# Mutating a minibinder against a Paenibacillaceae restriction endonuclease

The target was a restriction endonuclease from Paenibacillaceae.

Target sequence: MSGKLTDTQLITADLHSLSGTDFERLMESYYKDQGYSVERIGGSGDSEVDLILRGKEGYKIAVQCKRWKQNVRNDTVLRLKAGKQVHGCYDAWIVTTSNFTNFARRDAERLNIKLINGIALENKLNAWKKKKRV

Starting binder: QLSKEGKKSERQKRKEIKQAIKYLIQDIQYAIYLIKKAIKNGNYDKETIQDIKDAIANVKEDLKELISLLA

All structures and effects came from comparing computer-predicted interfaces, not from measurement.

## Step 1: Y23F, N41D, E47A, E65M

This combination was expected to reduce affinity. On the binder's first helix, F23 still packed against target N102, R105 and R106 but lacked the hydroxyl that had bonded to R106's backbone, while D41 put negative charge near target D14. On the second helix, A47 and M65 gave up salt bridges to target K69 and R106. Poorer charge pairing was a plausible cause, and the starting design remained the parent.

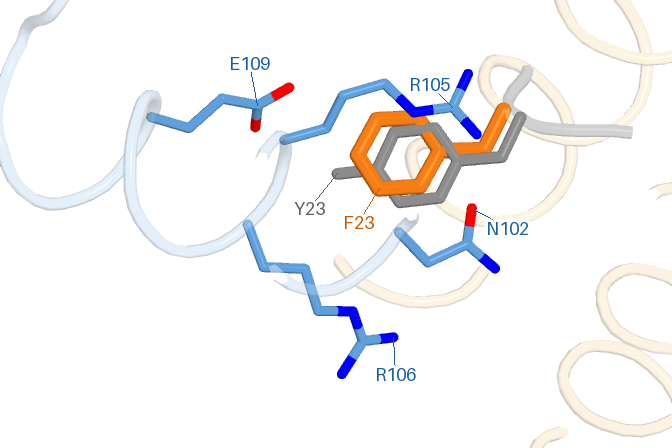
Y23F beside target N102, R105 and R106, with the old side chain gray, the new one orange and target residues blue. Here and below, any dashes link polar atoms that lie close in one sampled model; the text follows the consensus of the predictions, so the two can differ.

## Step 2: Y23M, Q26D, Y30R, N58L

The calculation strongly disfavored these mutations. No reliable pose emerged, so the new contacts were unknown. In the parent, Y23 and Q26 had rested against target R105, Y30 had covered target S98, N99 and I119, and N58 had grazed target N71. Removing two aromatic rings may have cost too much packing.

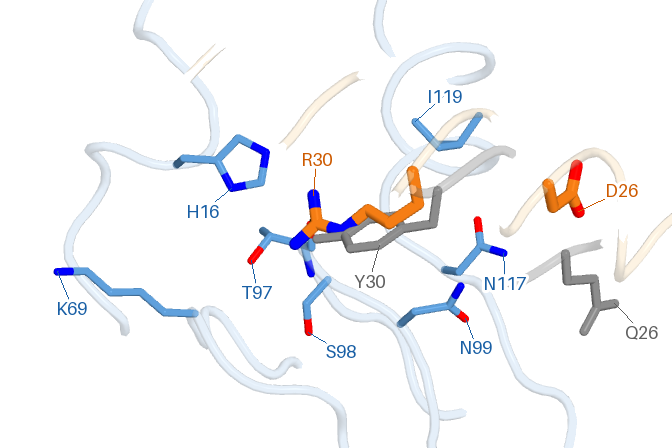
Y30R and Q26D with target S98, N99 and I119.

## Step 3: K22R, D27N, Y30W, K37R

This set was expected to enhance affinity and became the parent. Along the first helix, R22 gained a salt bridge to target E109. N27 traded aspartate's salt bridge to target R105 for hydrogen bonds to N102 and R105, keeping the one to N99. The larger ring of W30 extended tyrosine's packing to target G118, and R37 packed and hydrogen-bonded with target H16, where lysine had paired with D14. No single mutation could be credited.

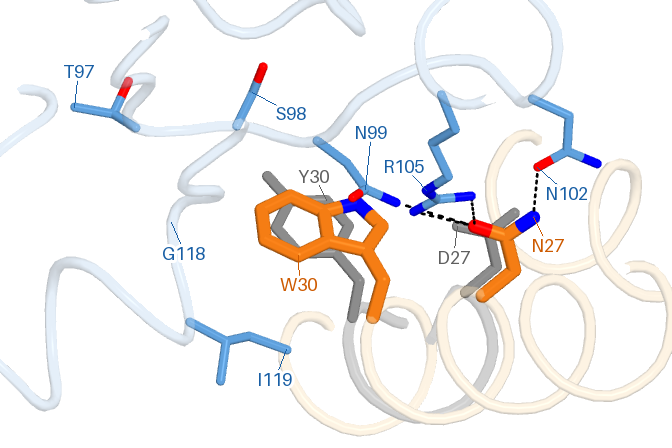
Y30W and D27N with target N99, N102, R105 and G118.

## Step 4: W30N

On its own, W30N was expected to reduce affinity sharply. Tryptophan had spanned target S98, N99, G118 and I119, whereas the variant could not be placed with confidence. A small polar amide probably could not replace that broad surface.

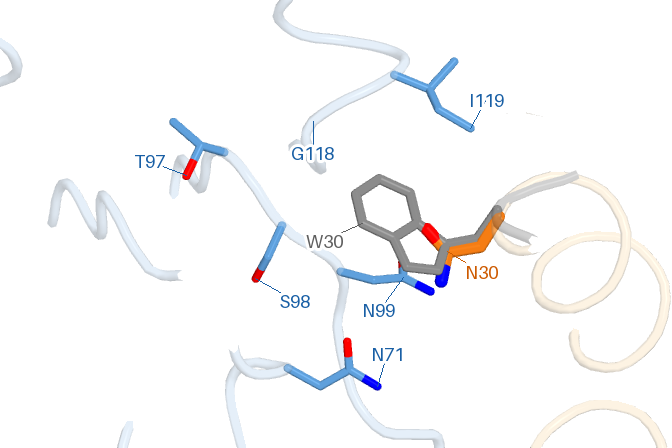
W30N, laid onto the parent's pose, with target S98, N99, G118 and I119.

## Step 5: Q19E, R22F, Y23F, D62T

These changes were disfavored by the calculation. E19 formed a salt bridge with target R106 but sat near the like-charged E109, whose own salt bridge vanished with R22F. F23 kept packing without tyrosine's hydrogen bonds, and T62 preserved a bond to target N102. Binder N27 also lost its bond to target N99. Leaving an acidic target residue facing another acid likely contributed.

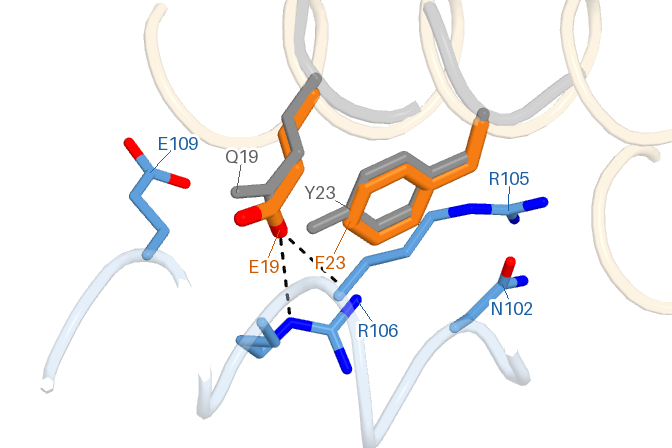
Y23F and Q19E with target R105, R106 and E109.

## Step 6: D51Q

The calculation favored D51Q, and it was carried forward. On the second helix, aspartate had made no lasting contact, and glutamine only brushed target K69. So faint a contact did not explain the gain.

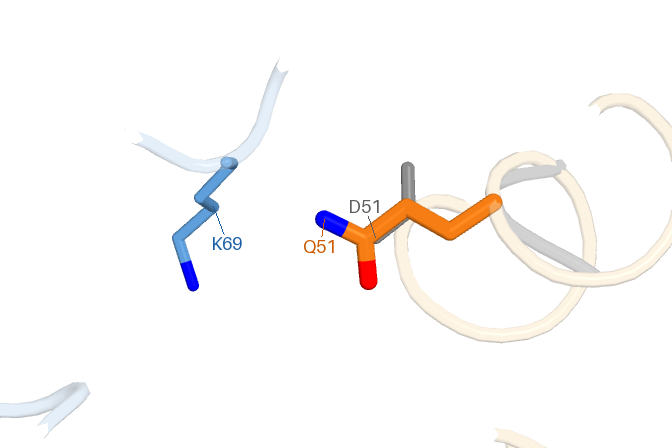
D51Q with target K69.

## Step 7: Q19K, Q29Y, W30I, E47Y

Together, these were expected to reduce affinity greatly. The variant had no dependable pose. In the parent, Q19 had bonded to target E109, E47 had paired with target K69, and Q29 had skimmed target I119. Given step 4, exchanging the flat W30 ring for a branched isoleucine was a likely culprit, though it was not isolated.

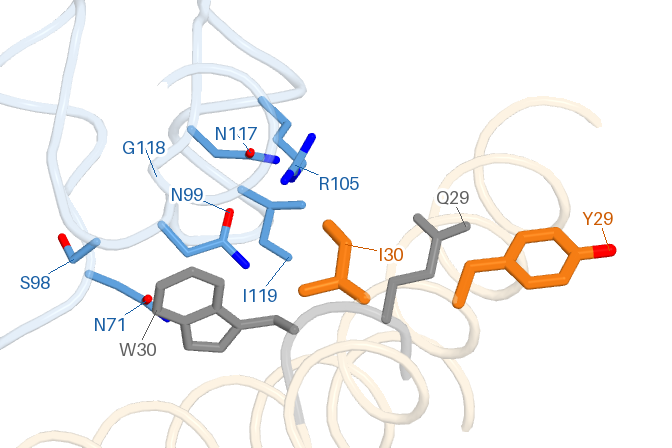
W30I and Q29Y with target S98, N99, G118 and I119.

## Step 8: R22A, Q29K, R37N, Q51A

The calculation disfavored this group. A22 lost the salt bridge to target E109, N37 lost target H16, and A51 no longer reached target K69. K29, like glutamine, hardly met target I119. The shortened side chains presumably could not span the gap to their partners.

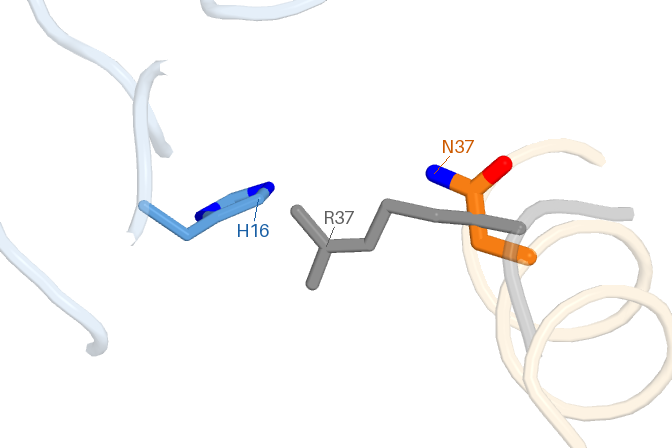
R37N with target H16.

## Step 9: Y23L, Q29S, R37E, E47Y

A large drop in affinity was expected from these mutations. Without a trustworthy pose, only the parent's contacts offered clues: Y23 had lain against target N102 and R105, R37 against target H16, and E47 against target K69. Besides disturbing these, the set may have brought an acid at binder position 37 too near target D14.

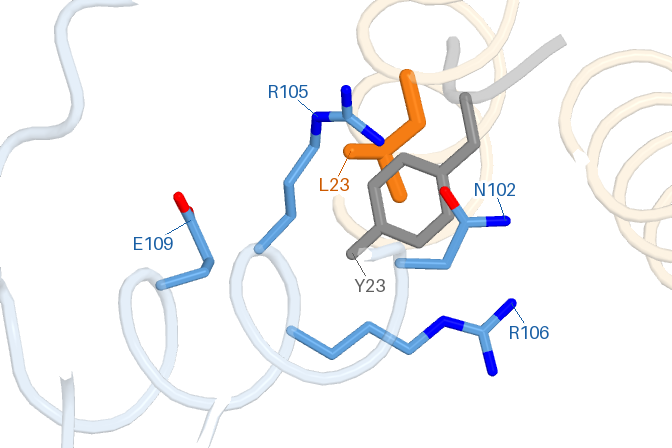
Y23L with target N102, R105 and R106.

## Step 10: Y23Q, N27Y, Q29L, R37Q

This variant was heavily disfavored. Q23 surrendered the ring's packing and only grazed target N102. Bulky Y27 bonded to the backbone of target F100 in place of asparagine's network, Q37 let go of target H16, and L29 stayed peripheral. Binder R22 and W30 also lost target E109 and G118, respectively, suggesting that the first helix sat less snugly.

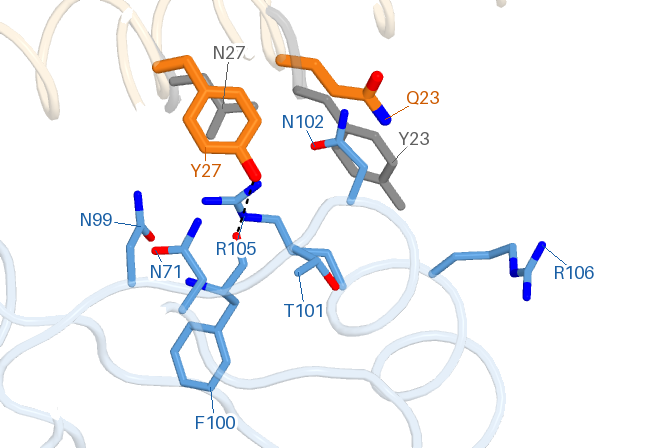
N27Y and Y23Q with target N99, F100, N102 and R105.

## Step 11: N27D, W30Y, R37K, Q51D

These reversions were expected to reduce affinity substantially. D27, K37 and D51 formed salt bridges with target R105, D14 and K69, and binder E65 regained one with target R106. However, Y30 missed target G118, D27 missed target N102, and K37 missed target H16. Added salt bridges apparently did not make up for the lost packing and hydrogen bonds.

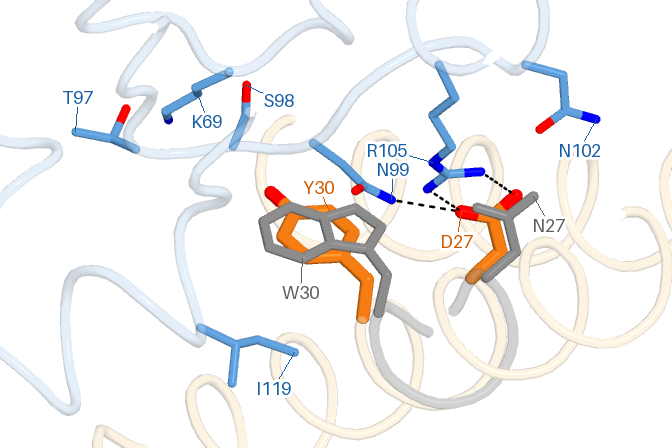
W30Y and N27D with target S98, N99, R105 and I119.

## Step 12: W30L

W30L alone was strongly disfavored by the calculation. No convincing pose replaced the one in which tryptophan had covered target S98, N99, G118 and I119. Since leucine is also hydrophobic, this patch seemed to need the ring's size and flatness as well.

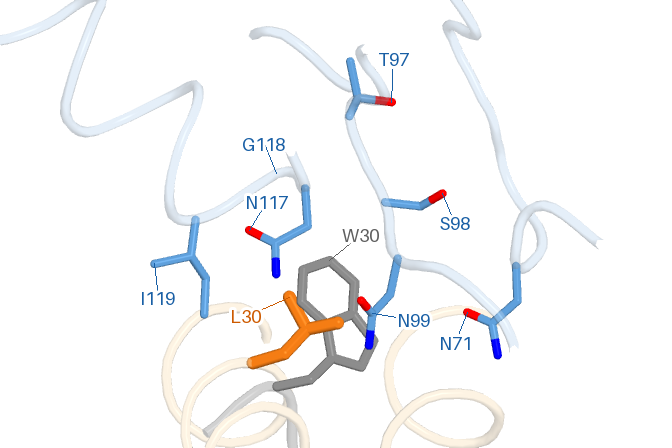
W30L with target S98, N99, G118 and I119.

## Step 13: N27D, W30Q, Q51R, N58D

Affinity was expected to fall steeply with this set. Q30 bonded to the backbone of target I119 but packed only against N99. R51 bonded to target H16 while approaching the target's positive R67 and K69. D27 paired with target R105, and D58 bonded to target N71. Lost ring packing and charge repulsion may have outweighed the new polar contacts.

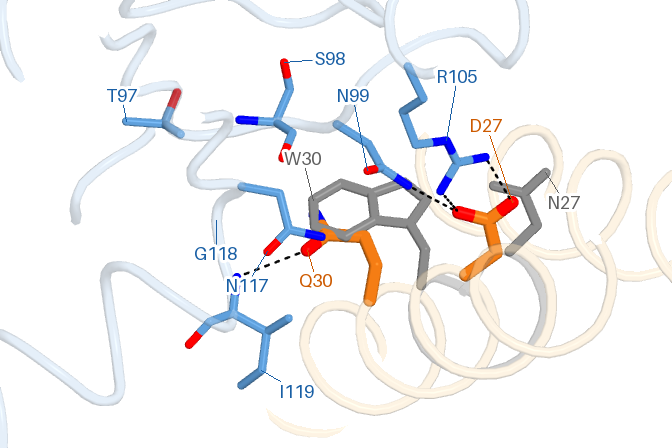
W30Q and N27D with target N99, R105 and I119.

## Step 14: Y23F, Q26I, N58D, S68A

The calculation favored this combination, which became the parent. F23 gave up the backbone bond to target R106 but packed against it, alongside N102 and R105. I26 lay against target R105 without glutamine's hydrogen bond, and binder E65 regained its salt bridge to target R106. D58 still only brushed target N71, and position 68 remained out of steady contact.

Nonpolar side chains may suit the hydrocarbon stems of the target's arginines. Still, Y23F had also appeared in disfavored sets in steps 1 and 5, so its own effect was unresolved.

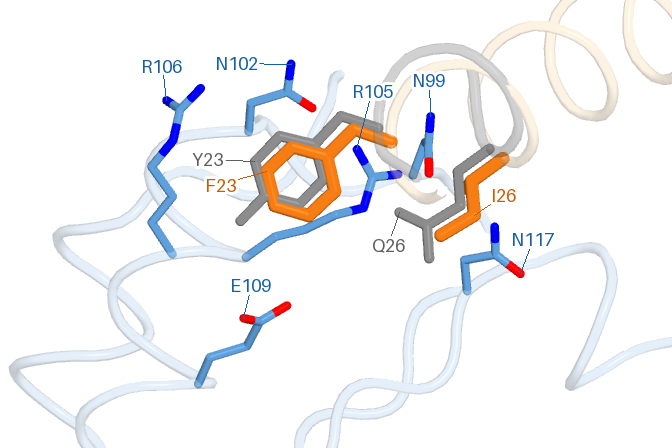
Y23F and Q26I with target N102, R105 and R106.

## Step 15: F23Y, I26L, Y33R, E65L

These mutations were expected to reduce affinity markedly. On the first helix, R33 kept touching target I119 and formed a salt bridge with E122, but lost tyrosine's packing against E122 and its bond to target H16. Y23 bonded to target E109 but no longer packed against R106, which also lost its salt bridge through E65L. L26 stayed against target R105. Losses at both ends of the interface may have added up.

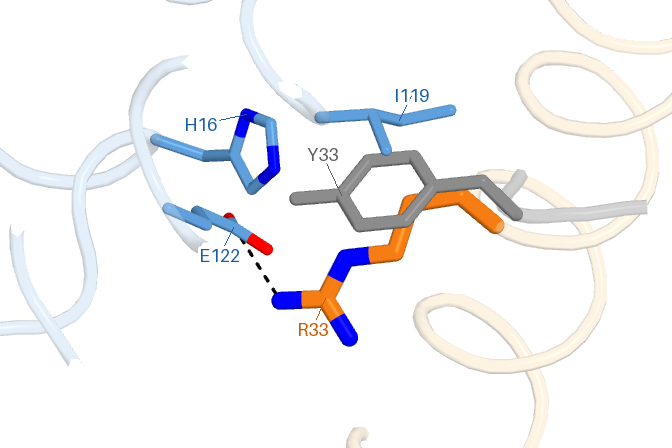
Y33R with target H16, I119 and E122.

## Step 16: F23L, I26L, R37F, E47D

The calculation disfavored this set by a wide margin. Both leucines packed against target R105, but L23 fell short of target R106. F37 kept target H16 without arginine's salt bridge to D14, and D47, one carbon shorter than glutamate, lost target K69. Binder N27 and W30 also lost their respective contacts with target R105 and G118. Reach appeared to matter even where chemistry was conserved.

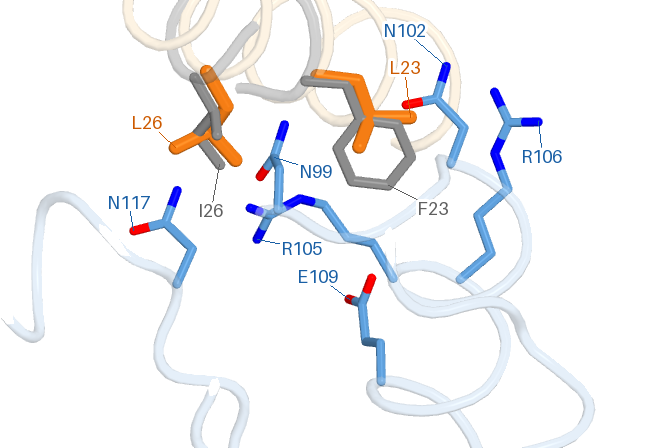
F23L and I26L with target N102, R105 and R106.

## The resulting design

The best design came from step 14 and was expected to bind far more tightly than the start. It carried K22R, Y23F, Q26I, D27N, Y30W, K37R, D51Q, N58D and S68A. In its confidently predicted complex, binder Q51 hydrogen-bonded to the backbone of target K69.

Final binder: QLSKEGKKSERQKRKEIKQAIRFLIINIQWAIYLIKRAIKNGNYDKETIQQIKDAIADVKEDLKELIALLA

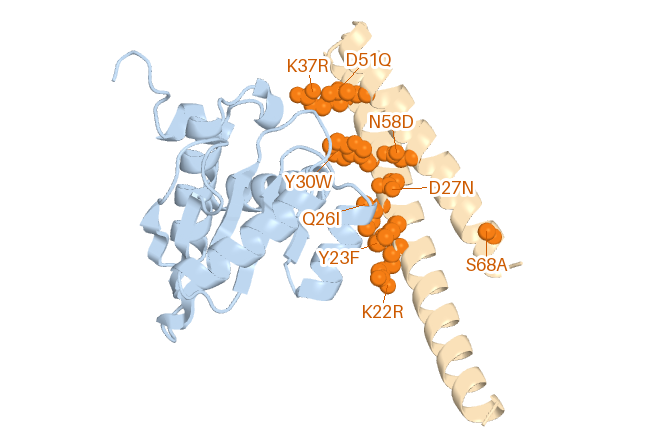
The final complex, with the target pale blue, the binder pale orange and side chains differing from the start as orange spheres.

## What this target wants from a binder

The predictions most clearly favored tryptophan at binder position 30, across target S98, N99, G118 and I119. Other first-helix preferences rested on grouped mutations: an aromatic ring at 23 and isoleucine at 26 around target R105, asparagine at 27 bonding to target N99, N102 and R105, and tyrosine at 33 against target I119 and E122. Arginine suited position 22, facing target E109, and position 37, facing target D14 and H16.

On the second helix, the favored design had glutamates at 47 and 65 for target K69 and R106, a hydrogen-bonding group at 62 for target N102, and glutamine rather than aspartate at 51.

The predictions argued against shrinking W30, removing the rings at 23 or 33, shortening the charged side chains, placing like charges together, and trading broad packing for extra salt bridges.